The target is a cytoplasmic protein from Agaricomycetes, or possibly one domain of it.

Target sequence: MSALTNVALPITKATITVRVIKSFEYRTERSLVLHELDLQKTTVGELKNIAKQAVKSGPGWKAYRNVDLDTLKLYTKAHGAKTSNLIINLDHDDWILGDESKTLAEVGLENETEVSFFNREAYEKYRLNPEIRWDVSG

Starting minibinder: MEEKVDEFIRKYREYGRDVELELKINGKEMFFEMQDDNTVVVIDDEDDKMYAITVEELYELVNQ

None of these binders has been made or tested, so every structure and binding outcome here is a prediction.

The first mutant is E20→D + E33→A. In the starting binder, loop residue E20 forms a salt bridge with the target's R30, while E33, on the second strand, lies against target T28 and Y64 and hydrogen-bonds to the tyrosine. The mutant comes out behind in the prediction. D20 keeps the salt bridge, but A33 has no lasting contact, and binder F31 loses touch with target K62. Shortening position 33 is the likelier cost, though neither replacement is tested alone.

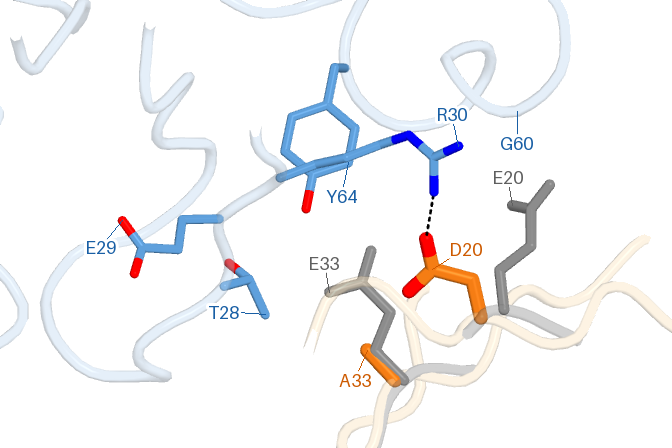
E20→D + E33→A near target T28, R30 and Y64, with old side chains in gray, new ones in orange and target residues in blue. Throughout, dashed lines are the polar contacts of just the one model drawn; the description keeps to bonds found in a majority of the models.

With the starting design still the current lead, next comes D18→N + E33→Q. Loop residue D18 only brushes target R30 and S31, and E33 is the partner of target Y64. The prediction puts this pair behind. N18 remains marginal, and Q33 hydrogen-bonds to the backbone of target E29 instead of engaging Y64. Both replacements remove a negative charge near a basic part of the target, which may matter.

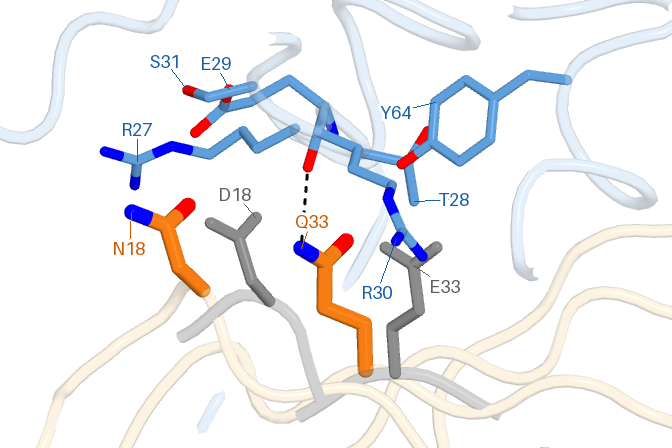
D18→N + E33→Q with target E29, R30, S31 and Y64.

E33→W puts a large aromatic ring in place of the glutamate between target T28 and Y64. It comes out far behind, with no reliable binding position predicted. Tryptophan is probably too bulky for a spot that accommodates a slender, polar side chain.

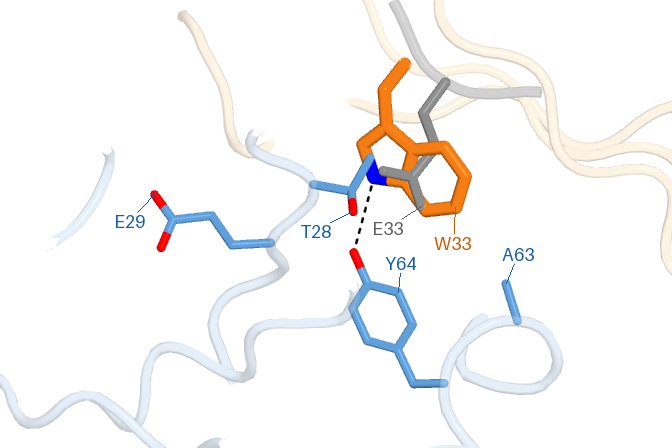
E33→W beside target T28, E29, A63 and Y64.

In T39→I + M50→E, the binder's loop residue T39 has no regular partner, whereas M50, on the fourth strand, rests against target K22, S23, Y26 and T28 and makes a backbone hydrogen bond to Y26. This mutant falls behind in the prediction. I39 reaches target W134, and E50 keeps the backbone bond while hydrogen-bonding to S23 and T28. Those bonds may not repay the cost of pulling a charged group away from water.

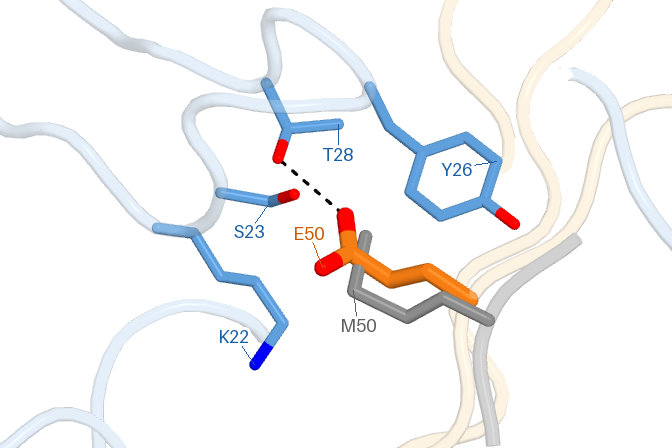
M50→E among target K22, S23, Y26 and T28.

E22→S + A52→D changes two binder strands. E22 forms a salt bridge with target K62, and A52 grazes target Y26. The predicted result is far behind the current lead, and the binder no longer has a dependable placement. Losing the salt bridge could hurt, as could putting a charge beside an aromatic ring, particularly since aspartate is a poor strand former.

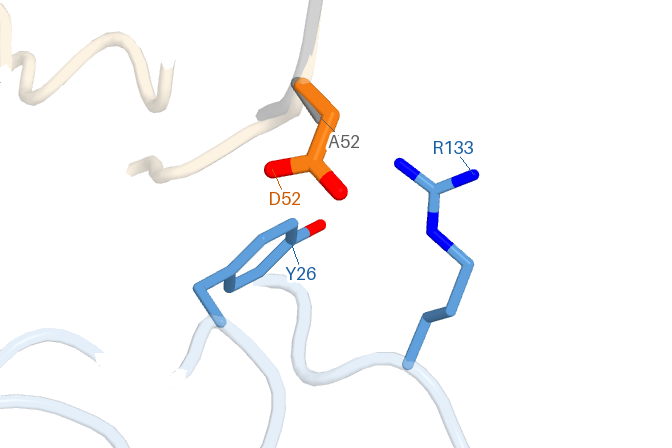
A52→D near target Y26 and R133, with the mutant laid onto the earlier design's pose.

M50→Y replaces the methionine nestled among target K22, S23, Y26 and T28. It comes out behind. Y50 retains the same partners and the backbone bond, but nearby contacts shift: binder V41 loses target T28, and binder I43 trades target A63 for T28. A rigid ring seems to disturb neighbors that flexible methionine fits around.

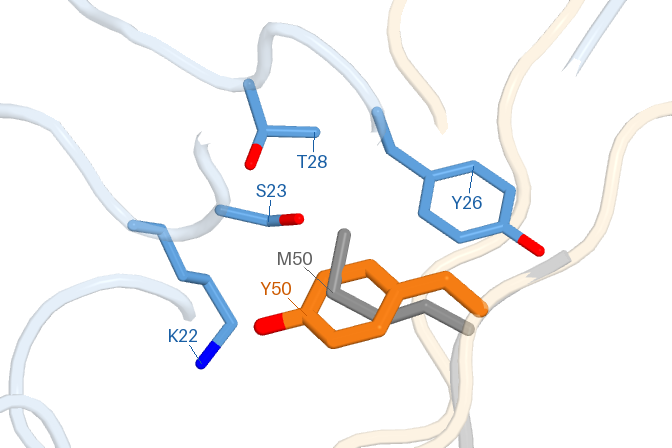
M50→Y with target K22, S23, Y26 and T28.

F31→L alters a second-strand residue that leans on target K62 and A63. The prediction places the leucine behind. It touches the same residues, so the contacts alone offer no explanation, although a broad ring may cover the lysine's hydrocarbon stem and the alanine more fully.

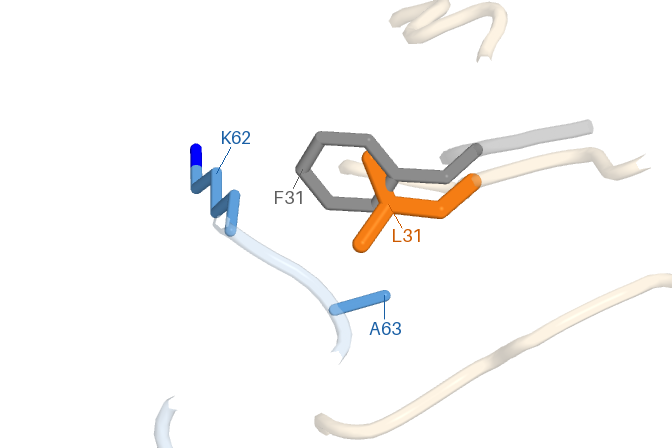
F31→L against target K62 and A63.

D45→T removes a binder loop aspartate that has a salt bridge to target K22 and a hydrogen bond to N66. This mutant comes out ahead in the prediction and becomes the current lead. T45 gives up both polar links and settles against target A63. Its methyl group may suit that small nonpolar surface, and exposed salt bridges often contribute little because water competes for the charges.

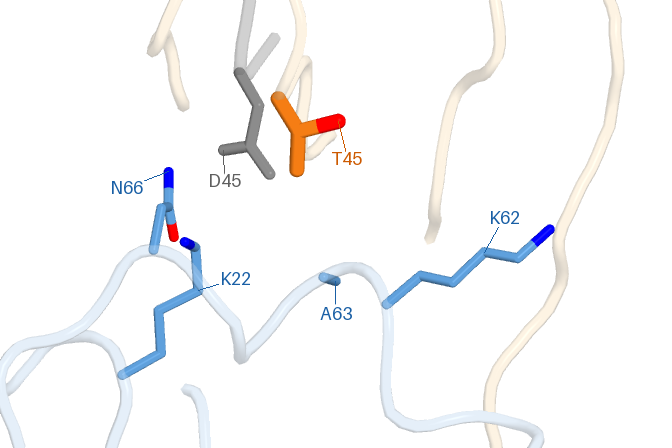
D45→T near target K22, K62, A63 and N66.

With T45 in place, M50→W enlarges the residue that meets target K22, S23 and Y26. It lands far behind, and the prediction cannot place the binder with confidence. Together with the tyrosine result, this suggests that the site has little room for rigid bulk.

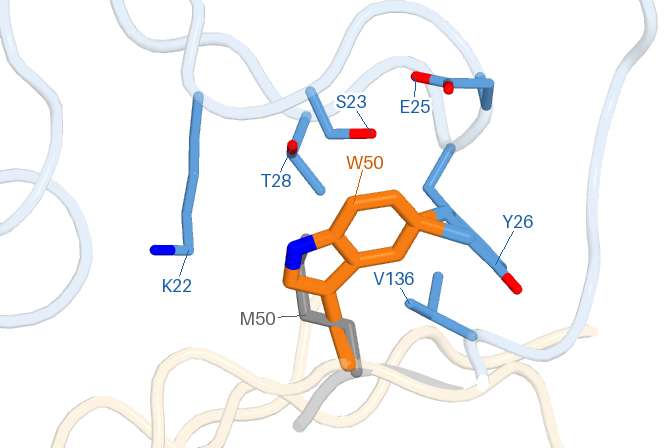
M50→W amid target K22, S23, Y26 and T28.

V41→F + I43→L changes neighboring side chains on the binder's third strand. V41 contacts target Y26 and T28, and I43 contacts target K22 and A63. The mutant comes out far behind, without a trustworthy predicted arrangement. Phenylalanine may crowd the interface, and both replacements give up the beta-branching that favors a strand. Their separate effects are unknown.

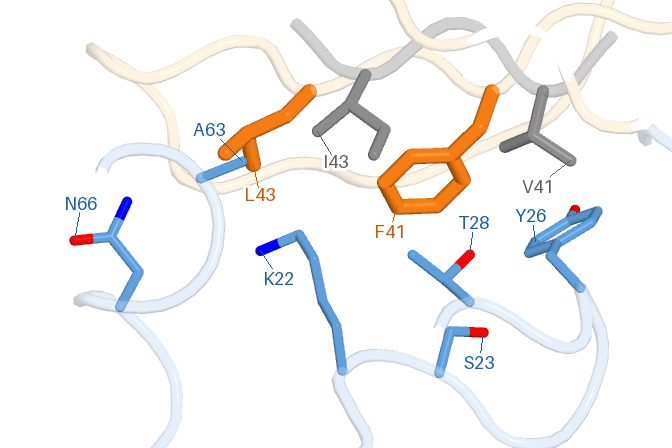
V41→F + I43→L facing target K22, Y26, T28 and A63.

Q35→P replaces a binder loop glutamine that lies along target R27. In the prediction it comes out about level, so the current lead stays. P35 touches target W134 instead, apparently exchanging one contact for another of similar worth.

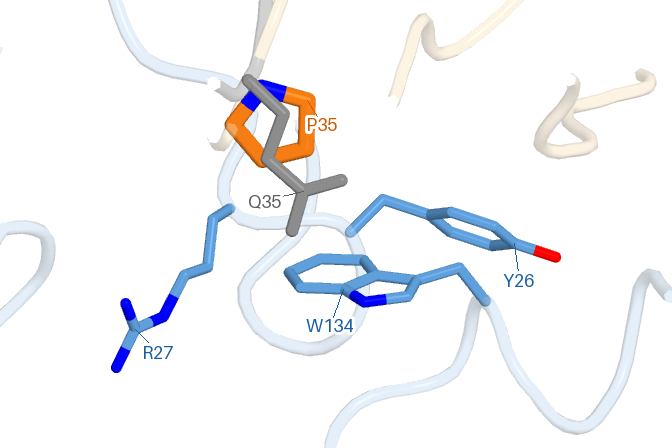
Q35→P near target Y26, R27 and W134.

E20→L + E33→Q removes both the binder's salt bridge to target R30 and the charge beside target T28 and Y64. The pair comes out ahead and is carried forward. L20 rests on Y64, while Q33 hydrogen-bonds to both Y64 and the backbone of target E29. The nearby binder loop also engages: R17 bonds to the backbone of target R27 and leaves the like-charged R19, and D18 meets R30. Since Q33 was also part of a mutant that fell behind, its value may depend on its neighbors, with leucine perhaps providing a nonpolar setting for its hydrogen bonds.

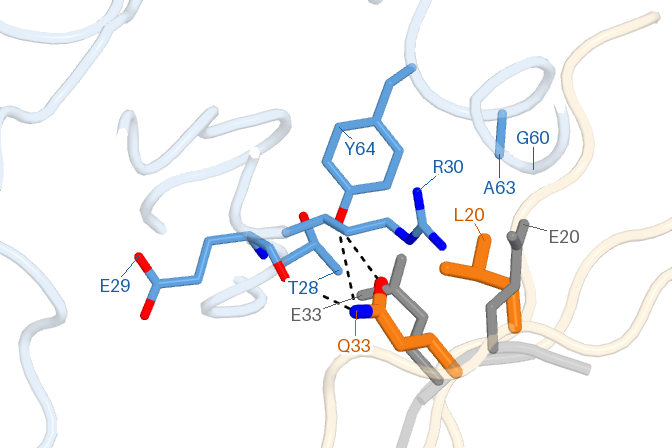
E20→L + E33→Q with target E29, R30 and Y64.

R17→P takes away the binder arginine that now hydrogen-bonds to the backbone of target R27 and forms a salt bridge with target E29. The prediction shows little change, and the current lead is kept. P17 only skims target E29, so either the arginine's interactions are worth little or a stiffer loop makes up for them.

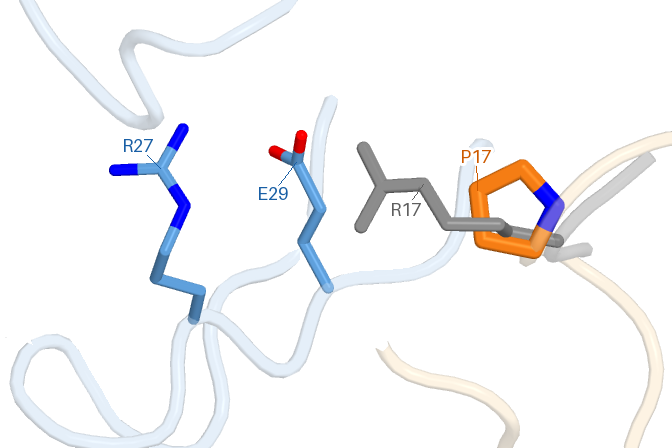
R17→P beside target R27 and E29.

In L20→F + Y51→F, the binder's leucine sits against target Y64, and its fourth-strand tyrosine has only glancing contact with target Y26. This one comes out far behind. F51 stays peripheral, while F20 meets target R30 instead of Y64. Binder D18 loses its contacts with R30 and the S31 backbone, and binder E22 loses its bridge to target K62, though D48 gains one to K22. The larger ring at 20 may displace the loop, but a cost from the missing hydroxyl at 51 cannot be excluded.

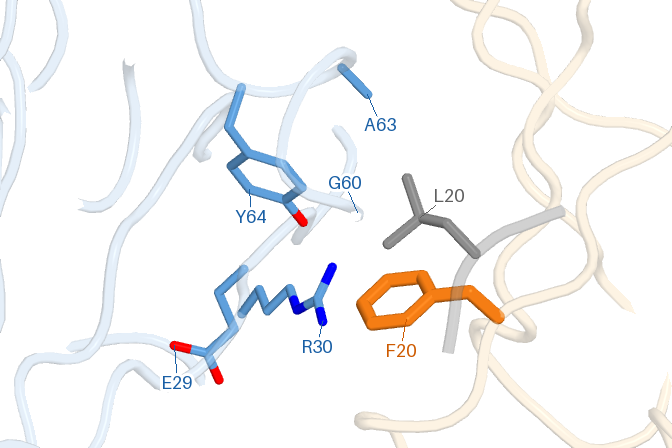
L20→F near target R30, A63 and Y64.

Q35→P + T45→D revisits the proline and restores the original aspartate. In the current lead, Q35 touches target R27 and W134, and T45 touches target A63. The combination comes out ahead in the prediction and takes over as the current lead. P35 keeps both partners, and D45 regains its salt bridge to target K22. Binder D36 now pairs with R27 and Q33 lies against target Y64, although binder R17 loses its backbone partner and E22 its bridge to K62. Proline may hold the loop so that D36 can reach R27. Yet proline alone was neutral earlier and threonine beat aspartate, so these preferences appear to depend on the surrounding sequence.

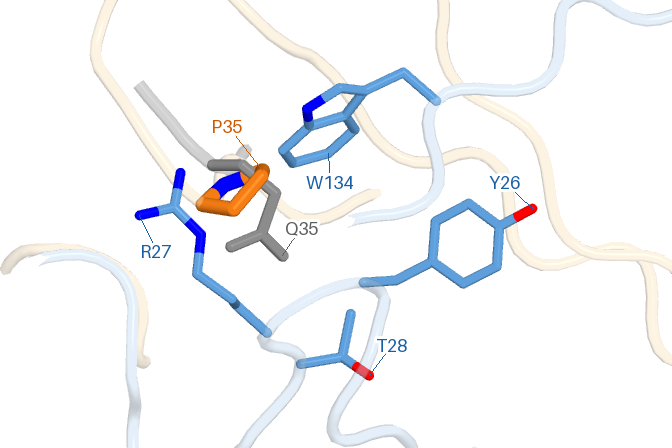
Q35→P with target Y26, R27, T28 and W134.

D18→N + M50→E is applied to a binder whose D18 now lies against target R30 and S31, hydrogen-bonding to R30 through its backbone and to both the backbone and side chain of S31. M50 occupies its usual site around target Y26. The mutant trails in the prediction. N18 loses the bond to the S31 side chain, E50 again bonds to target S23 and T28, and binder D45 loses its bridge to K22. Either replacement could be responsible, and the new glutamate may compete for that lysine.

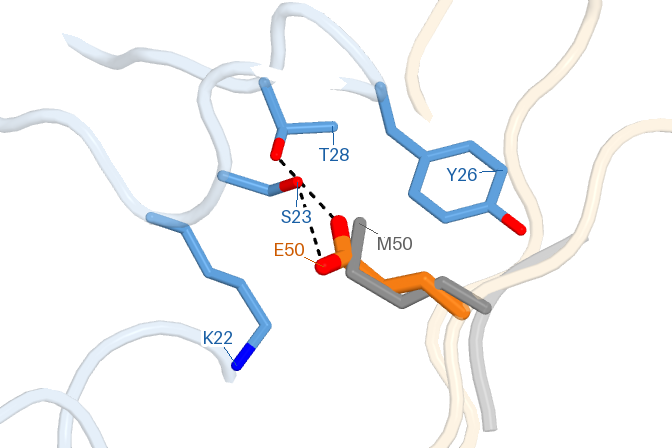
M50→E surrounded by target K22, S23, Y26 and T28.

D18→N + P35→R changes the binder's anchor at target R30 and S31 along with the proline touching target R27 and W134. It comes out behind. N18 again lacks the bond to the S31 side chain, and R35 keeps R27 but loses W134. The bridge from binder D36 to R27 also disappears. Both replacements make the binder more positive near target arginines, a plausible disadvantage.

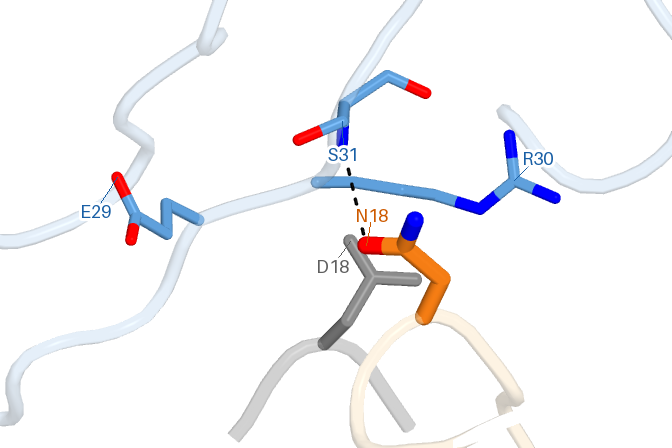
D18→N next to target E29, R30 and S31.

R17→P + A52→P replaces a binder arginine that touches target E29 close to the like-charged R27, and an alanine that now meets target W134. The prediction is roughly a tie, and neither replacement is kept. P17 has little contact, while P52 still meets W134. Proline usually disrupts strands, but this position appears to tolerate its compact, nonpolar ring.

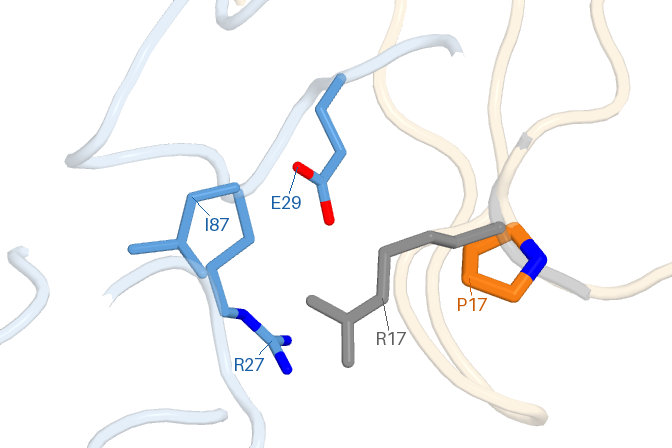
R17→P near target R27, E29 and I87.

E29→Y + Q33→F puts two aromatic rings on the binder's second strand. The binder's E29 lies against target K62 and forms a salt bridge with it, while Q33 hydrogen-bonds to target Y64 and the backbone of the target's own E29. The mutant comes out far behind in the prediction. Y29 hardly reaches K62, F33 contacts target R27 and T28, and binder D18 loses its hold on R30. New salt bridges from binder D45 and D48 do not compensate. Phenylalanine cannot make glutamine's side-chain hydrogen bonds, which fits the tryptophan result at 33, though the lost charge at 29 may contribute too.

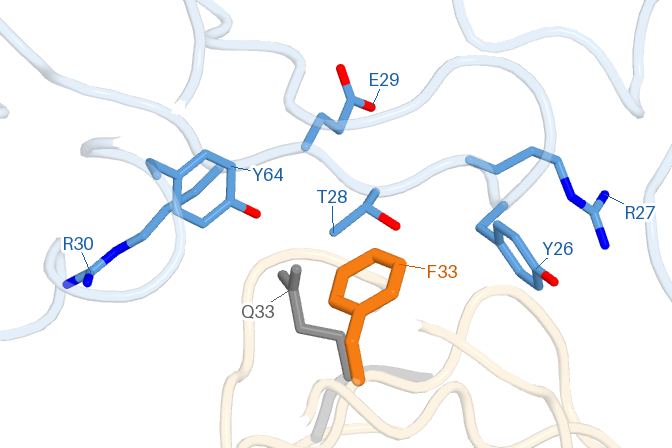
Q33→F among target R27, T28, E29 and Y64.

The best design overall differs from the start by E20→L + E33→Q + Q35→P, with position 45 back at aspartate. It comes out far ahead of the starting binder in the prediction, and its interface is modelled with confidence.

Final sequence: MEEKVDEFIRKYREYGRDVLLELKINGKEMFFQMPDDNTVVVIDDEDDKMYAITVEELYELVNQ

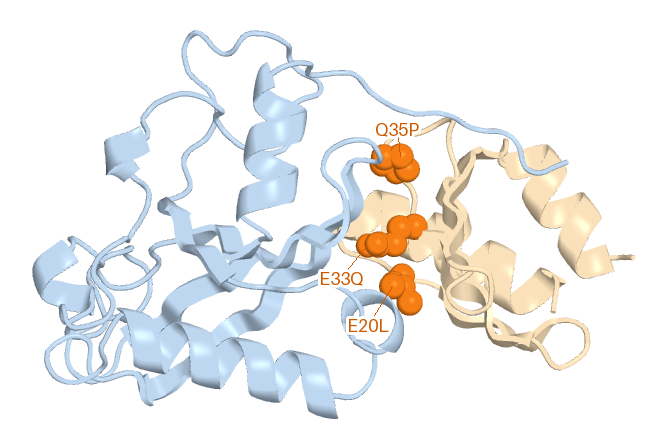
The whole final complex, with the target in pale blue, the binder in pale orange and side chains that differ from the start as orange spheres.

For this target, the predictions favor a strand surface with closely fitted nonpolar side chains. Binder F31 covers target K62 and A63, V41 and I43 span target Y26, T28, K22 and A63, and flexible M50 fits beside Y26 while making a backbone hydrogen bond. Position 33 appears to need a slim hydrogen-bonding side chain for target Y64. Glutamine does well there when paired with leucine at 20, which rests on target R30 in the final model.

Around this center, the favored design sets acidic residues against the target's basic ones: D18 at R30 and S31, E29 at K62, D36 at R27 and D45 at K22. Compact P35, T39 and A52 meet target W134. Not every salt bridge is needed, since position 17 tolerates proline and the preference at 45 seems to shift with context.

The predictions argue most clearly against tryptophan at binder positions 33 and 50, tyrosine at 50 and leucine at 31. On weaker evidence from paired replacements, they also disfavor aromatic rings at 20, 29 and 41, negative charge at 50 or 52, arginine at 35 and loss of the charge at 18.